Side-chain replacements in a minibinder for a DUF86 protein

The surface covered by the binder was mostly helical, with a hydrophobic patch bordered by charged side chains and an adjoining loop. It belonged to a DUF86 domain-containing protein from the Parcubacteria group, and the binder was an 87-residue, three-helix minibinder. All structures and all gains or losses in binding were computed, and none was checked by experiment.

Target sequence: MKDNNVYIDLIIAACKKISEYITGLDESAFLKQSIVQSAVLMQLQIVGEIAKKLDEKTTSKIDAPWKMIVGLRNLISHDYFALELGTIWKIAAADIPDLEEKLHAYLKTLGTSYVPPFGDTTPLME

Starting binder sequence: SIEEFKKEAEKYHKKLLKALDYDDELFAKGLKLRFKAIFLLLKLSQAEKKGDKKKMKEVIKKLDEVVKEVDIANKEEDEVVAEKNAQ

This is the structural model for those sequences.
């Protein structure tokens, strides 16, 4: 069983990559760039997948919409034709920065005894 | 390009598994399937923009199969998480 703080760090890294991918874009520009859309979708599904591994002790301490976040892993399903990229944009541009802020705040509550887990906190760059 | 995206996705997948102590086979399987689904969705979008209906049909067939595997992986992951939370 992994330390849940490793999962929190990985979610933060994914959030940072989403913000990097959409930097300088508005919704109209995002809707025209298939590769950016795919990169964002990839990170969103990673966020949902890793969030699913968090235990209740951890999620109860973080005021985030965990059911919706875990649901991100299902963005591509047998109803993939119904995928609305405008909704994806809103998640990437608003919900993801909000989640990242809450996760940083949580890690700060751990105090000086917290040591970042396994040292892959280096940005997961393209 | 799609090929550049695939290469970067594969690099990212390896780094992620290393950070997660890659012996978590069920998680690795699920993540690989989701990457494959994303890649196929990108191919579908590009084929649609080009009006390549033959390519679209080919990709849709593959994507339908992968999505079924994703649904199975989701159920397996849910069962494992439920067992761990019950401890």
């Amino acid at each position: 069983m992994k330390d849940n703080n490793v999962y929190i760090d990985l979610i933060i890294a994914a959030c940072k990559k989403i913000s990097e991918y959409i930097t300088g874009l508005d919704e109209s520009a995002f809707l025209k760039q298939s590769i950016v859309q795919s990169a964002v979708l990839m990170q969103l599904q990673i966020v949902g997948e890793i969030a699913k591994k968090l235990d209740e002790k951890t999620t109860s301490k973080i005021d985030a919409p965990w059911k919706m976040i875990v649901g991100l892993r299902n963005l591509i399903s047998h109803d993939y034709f119904a995928l609305e990229l405008g909704t994806i944009w809103k998640i990437a541009a608003a919900d993801i920065p909000d989640l990242e802020e809450k996760l940083h705040a949580y890690l700060k509550t751990l105090g000086t005894s917290y040591v970042p887990p396994f040292g892959d906190t280096t940005p997961l760059m393209e | 390009s799609i090929e550049e995206f695939k290469k970067e996705a594969e690099k990212y997948h390896k780094k992620l598994l290393k950070a997660l102590d890659y012996d978590d086979e069920l998680f690795a399987k699920g993540l690989k399937l989701r990457f494959k689904a994303i890649f196929l969705l990108l191919k579908l979008s590009q084929a649609e923009k080009k009006g390549d209906k033959k390519k679209m049909k080919e990709v849709i067939k593959k994507l339908d199969e992968v999505v079924k595997e994703v649904d199975i992986a989701n159920k397996e992951e849910d069962e494992v998480v439920a067992e761990k939370n019950a401890q």

Binder helices 1 and 2 covered the target's M42 and I46, while helix 3 followed the target loop from I76 to Y80. Each round altered the baseline, meaning the best design so far, and was compared with it. Every replacement refers to the binder.

Round 1 combined A37K+K49Y+L63A. A37 had grazed target I76, K49 had hydrogen-bonded to target S34, and L63 had rested against target Y80. The variant ranked lower. Its complex could not be modelled with confidence, so the new contacts and the share of each replacement remained unknown.

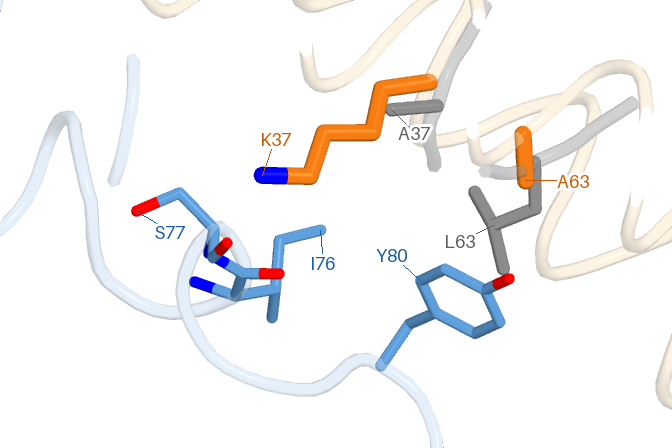
A37K and L63A near target I76, S77 and Y80, with old side chains in gray, new ones in orange and target residues in blue. Here and below, any dashes link polar atoms that lie close in one sampled model; a bond that most other predictions lack is treated as absent in the text.

Round 2 tested D78Q, in helix 3, where the aspartate had formed salt bridges with target K52 and R73. The ranking was essentially unchanged, and the baseline stayed. Q78 made no lasting contact, but binder E77 gained a salt bridge to K52, which may have compensated.

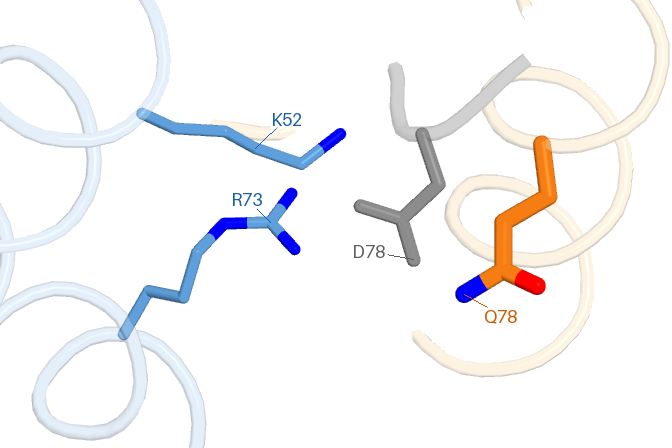
D78Q with target K52 and R73.

Round 3 introduced Y12E in helix 1. The tyrosine had hydrogen-bonded to target Q43 and touched I46 and L124. Predicted affinity increased, and the variant became the baseline. E12 kept the contact with I46 and formed a salt bridge with target K17, suggesting that a complementary charge was worth more here than an aromatic ring.

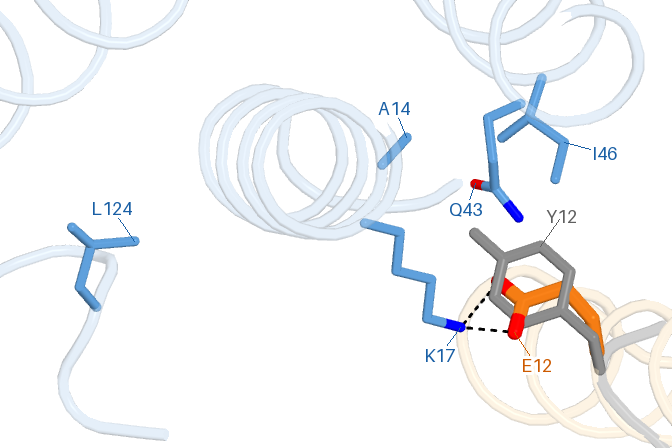
Y12E with target K17, Q43, I46 and L124.

Round 4 applied F35I+A37L+I60K. F35 had covered target M42 and I46, A37 had lain at the edge of I76, and I60 had touched target F81. The combination was inferior by the score. I35 scarcely reached M42, whereas L37 met I76 and K60 still touched F81. Poorer coverage of the hydrophobic patch was a plausible cause, though this round could not separate the three.

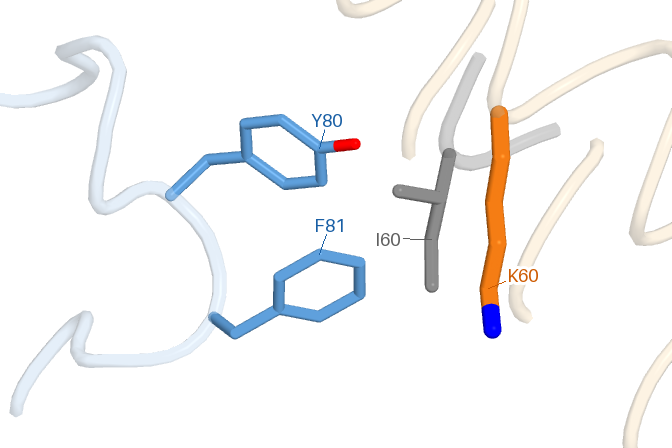
I60K with target Y80 and F81.

Round 5 made the replacement E77I in helix 3. The glutamate had touched target K52 and formed a salt bridge with R73, although it also lay near the like-charged E49. Predicted affinity decreased sharply. I77 only brushed K52, so losing the pairing with R73 probably outweighed any relief from repulsion.

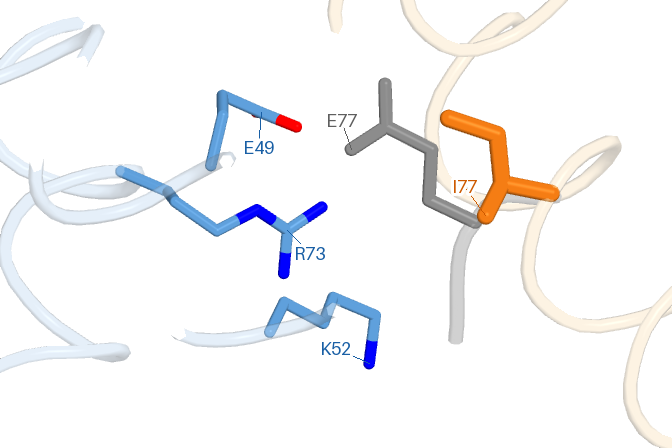
E77I with target E49, K52 and R73.

Round 6 joined E12K+D64S+N74Q. E12 had paired with target K17, D64 had hydrogen-bonded to target Y80, and binder N74 to target R73. The variant ranked far lower and yielded no reliable model of the complex. A lysine facing K17 would be expected to repel it, but either of the other changes could also have contributed.

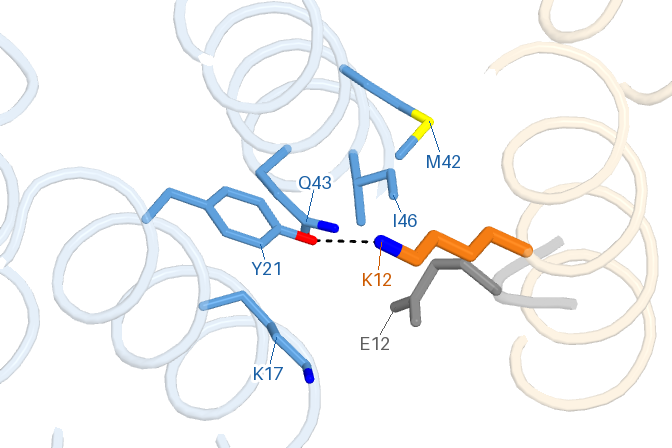
E12K with target K17, Q43 and I46.

Round 7 tested V67I, where helix 3 lay against target S77, H78 and Y80. The variant was superior by the score and became the baseline, carrying Y12E with it. I67 touched the same three residues, and its additional carbon probably filled the space beside the loop more completely.

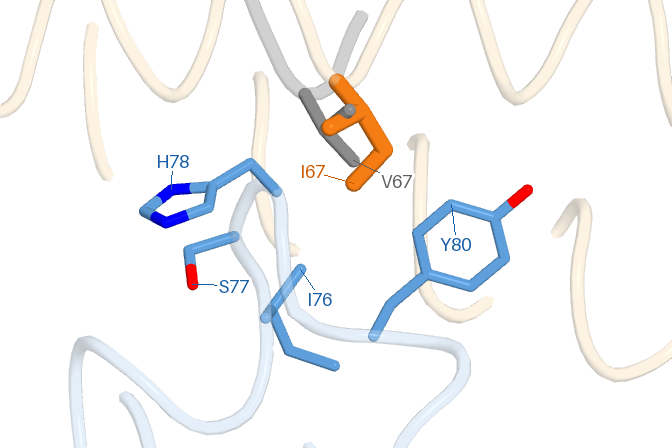
V67I with target S77, H78 and Y80.

Round 8 examined D71V, one turn along that helix. The aspartate had touched target H78 and hydrogen-bonded to its backbone. The change was expected to hurt binding. V71 had no persistent partner, and since a valine side chain cannot accept a hydrogen bond, the likely cost was a polar anchor to the loop.

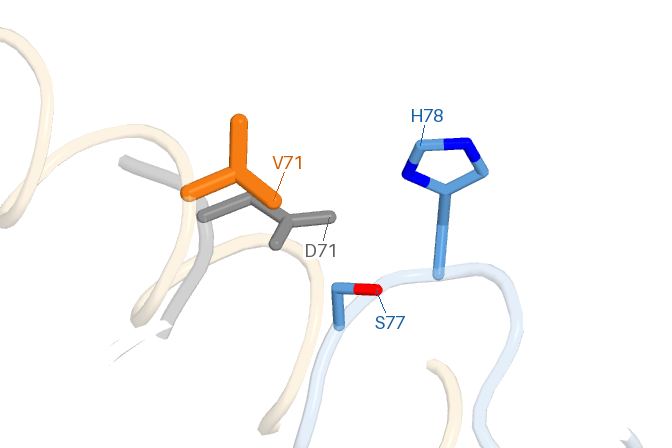
D71V with target S77 and H78.

In round 9, F35Y added a hydroxyl to the helix 2 ring that covered target M42 and I46. Predicted affinity decreased. Y35 retained both contacts, but binder D71 and N74 each lost a backbone hydrogen bond with the target. The hydroxyl may have suited the nonpolar patch poorly and shifted the binder.

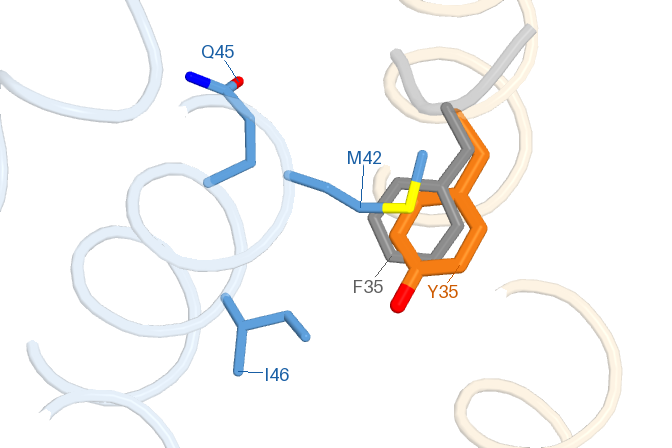
F35Y with target M42, Q45 and I46.

Round 10 tried F35I alone, at the same site over target M42 and I46. This variant was far inferior by the score. I35 maintained no contact with the target, and binder V31's position, then still L31, came away from target Q45, as did R34. Together with the tyrosine result, this suggested that the patch required both the reach of a ring and a nonpolar tip.

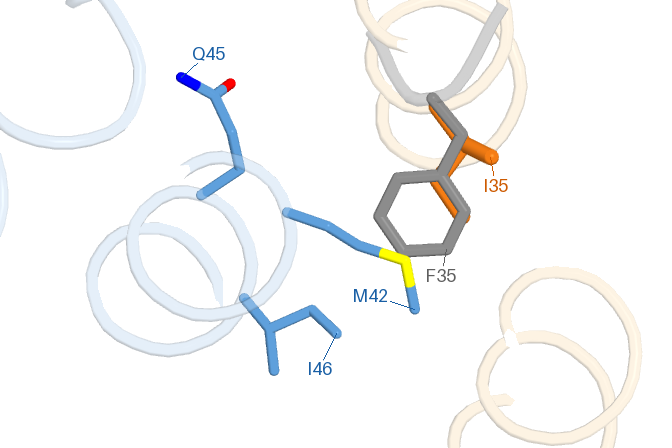
F35I with target M42, Q45 and I46.

Round 11 isolated A37L, in helix 2, where alanine had only skimmed target I76. The design ranked lower. L37 did make contact with I76, but binder R34 lost its hold on that residue and its hydrogen bond to target Q45. The larger side chain apparently gained its contact at a neighbor's expense.

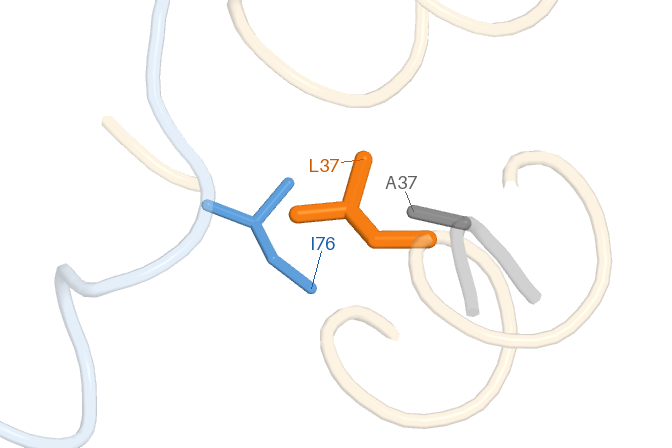
A37L with target I76.

Round 12 brought L42M to helix 2, whose leucine had touched target S34, I35 and S38. The replacement was expected to hurt. M42 of the binder reached only I35, suggesting that branched leucine fitted this surface better than a slender, flexible methionine.

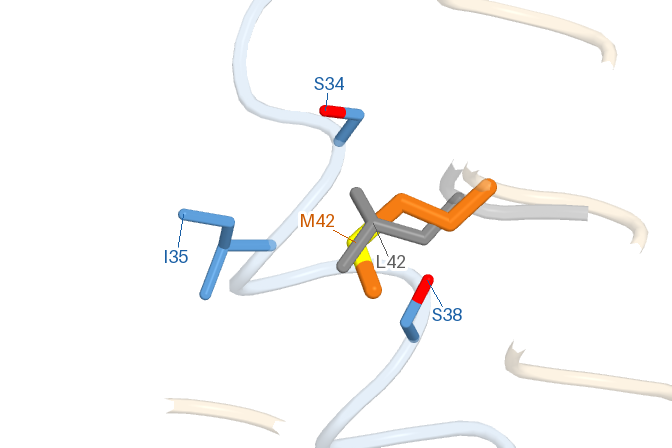
L42M with target S34, I35 and S38.

Round 13 combined K15E+Y22W+L42A. K15 had touched target F118 and lain near the like-charged K17, Y22 had lacked a regular partner, and L42 had spanned target S34, I35 and S38. Predicted affinity decreased. Neither E15 nor W22 engaged the target, and A42 just reached S38. Lost packing at position 42 would agree with round 12, but was not isolated here.

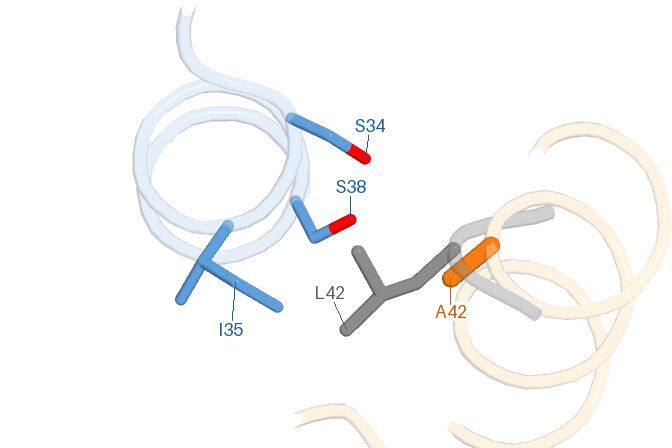
L42A with target S34, I35 and S38.

Round 14 altered helix 1 with F5K+E8H+A19V. F5 had rested on target S38 and A39, E8 had made no stable contact, and A19 had touched target L10 and F118. The result ranked lower. K5 met target I35 instead, H8 found no partner, and V19 kept only L10. Reduced nonpolar contact at either end of the helix could have been responsible.

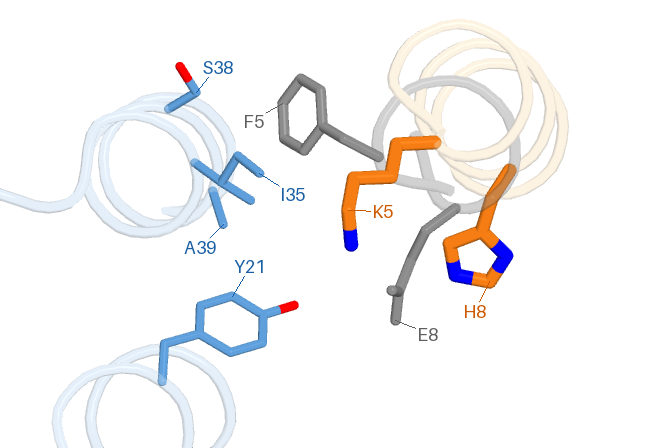
F5K and E8H with target Y21, I35, S38 and A39.

Round 15 tested A37G, removing the methyl group at the margin of target I76. The variant was inferior by the score. G37 remained in marginal contact, and binder R34 again let go of target Q45 and I76. Glycine may have loosened the helix, and with leucine also disfavored, alanine seemed to offer a suitable balance of size and helical stability.

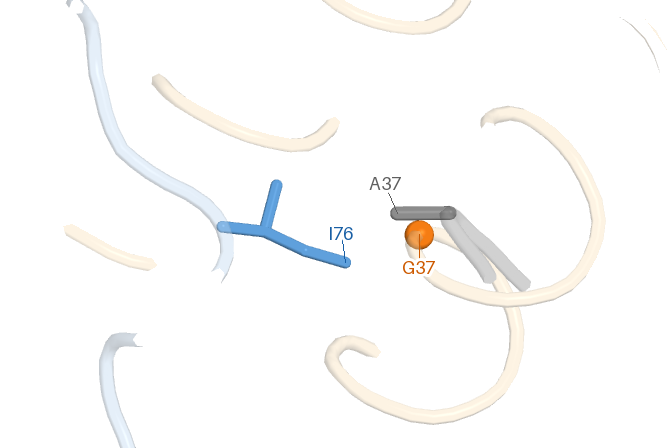
A37G with target I76.

Round 16 applied A37N+K49Q+V70Y. All three old residues had made only glancing contacts with the target: A37 with I76, K49 with K32 and S34, and V70 with I76 and S77. Predicted affinity decreased greatly. Y70 gained a hydrogen bond to target N74, N37 stayed peripheral and Q49 lost touch, while binder D71 lost its bond to the H78 backbone. These contacts did not identify which replacement caused so large a drop.

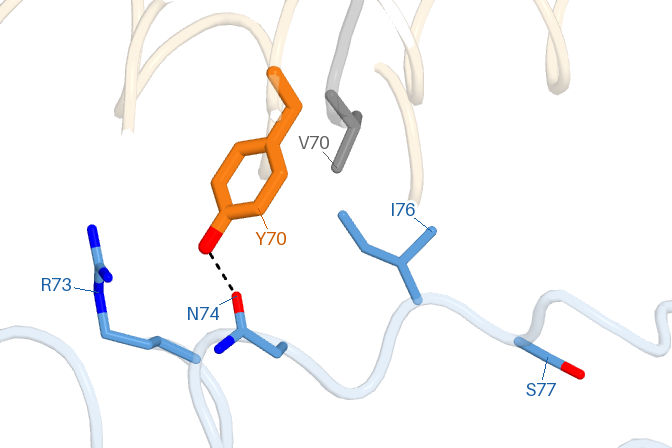
V70Y with target R73, N74, I76 and S77.

Round 17 made S45T in helix 2, where the serine by then scarcely met target S34. It ranked lower. T45 was just as peripheral, so its own contacts did not explain the result. Binder R34 and D71 lost hydrogen bonds elsewhere, perhaps because the β-branched threonine disturbed the helix.

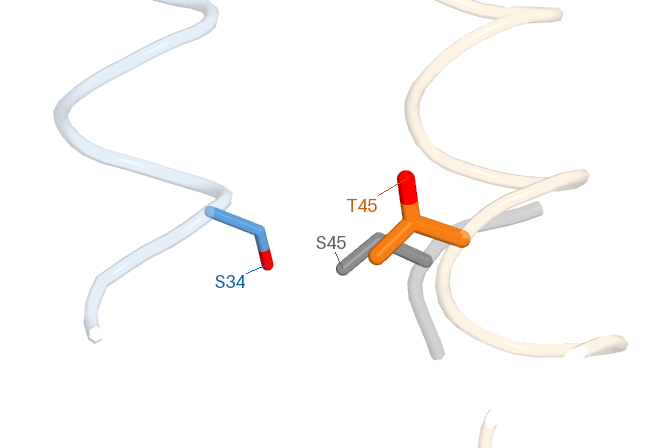
S45T with target S34.

Round 18 combined L31V+I38F+S45E, all in helix 2. L31 had touched target Q45, I38 had sat among target S38, L41, M42 and I76, and S45 had grazed target S34. Predicted affinity increased greatly, and the variant became the baseline. V31 met target E49, F38 contacted the same four residues as the isoleucine, and E45 hydrogen-bonded to target S38. Binder L16 and L20 also gained contact with E49. Fuller packing by the ring and the longer reach of glutamate were both plausible causes, but no replacement was tested alone.

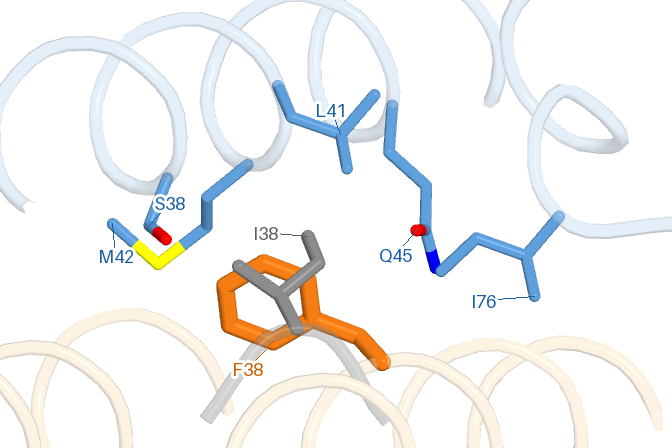
I38F with target S38, L41, M42, Q45 and I76.

This design, carrying Y12E+L31V+I38F+S45E+V67I, was the best overall. It ranked far higher than the starting binder, and its interface was predicted with confidence.

Final binder sequence: SIEEFKKEAEKEHKKLLKALDYDDELFAKGVKLRFKAFFLLLKLEQAEKKGDKKKMKEVIKKLDEVIKEVDIANKEEDEVVAEKNAQ

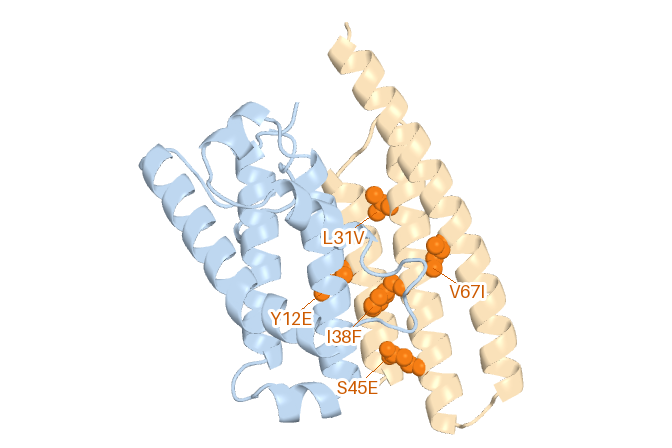
The whole final complex, with the target in pale blue, the binder in pale orange and side chains that differ from the start as orange spheres.

The predictions favored a binder with a nonpolar center over target L41, M42, I46 and I76. Phenylalanine at binder position 35 was preferred to both isoleucine and tyrosine, and alanine at 37 to both leucine and glycine. F38 completed this center in the best design, although its support came only jointly with V31 and E45. Leucine was preferred to methionine at 42, even though its direct contacts did not persist in the final model. Against the target loop bearing S77, H78 and Y80, isoleucine was favored at 67.

Around that center, the predictions favored acidic side chains on the binder: E12 facing target K17, E77 facing R73, and D71 hydrogen-bonding to H78. The charge at 78 appeared dispensable. They argued against putting hydrophobic residues at 71 or 77, shrinking or hydroxylating the ring at 35, and placing threonine at 45.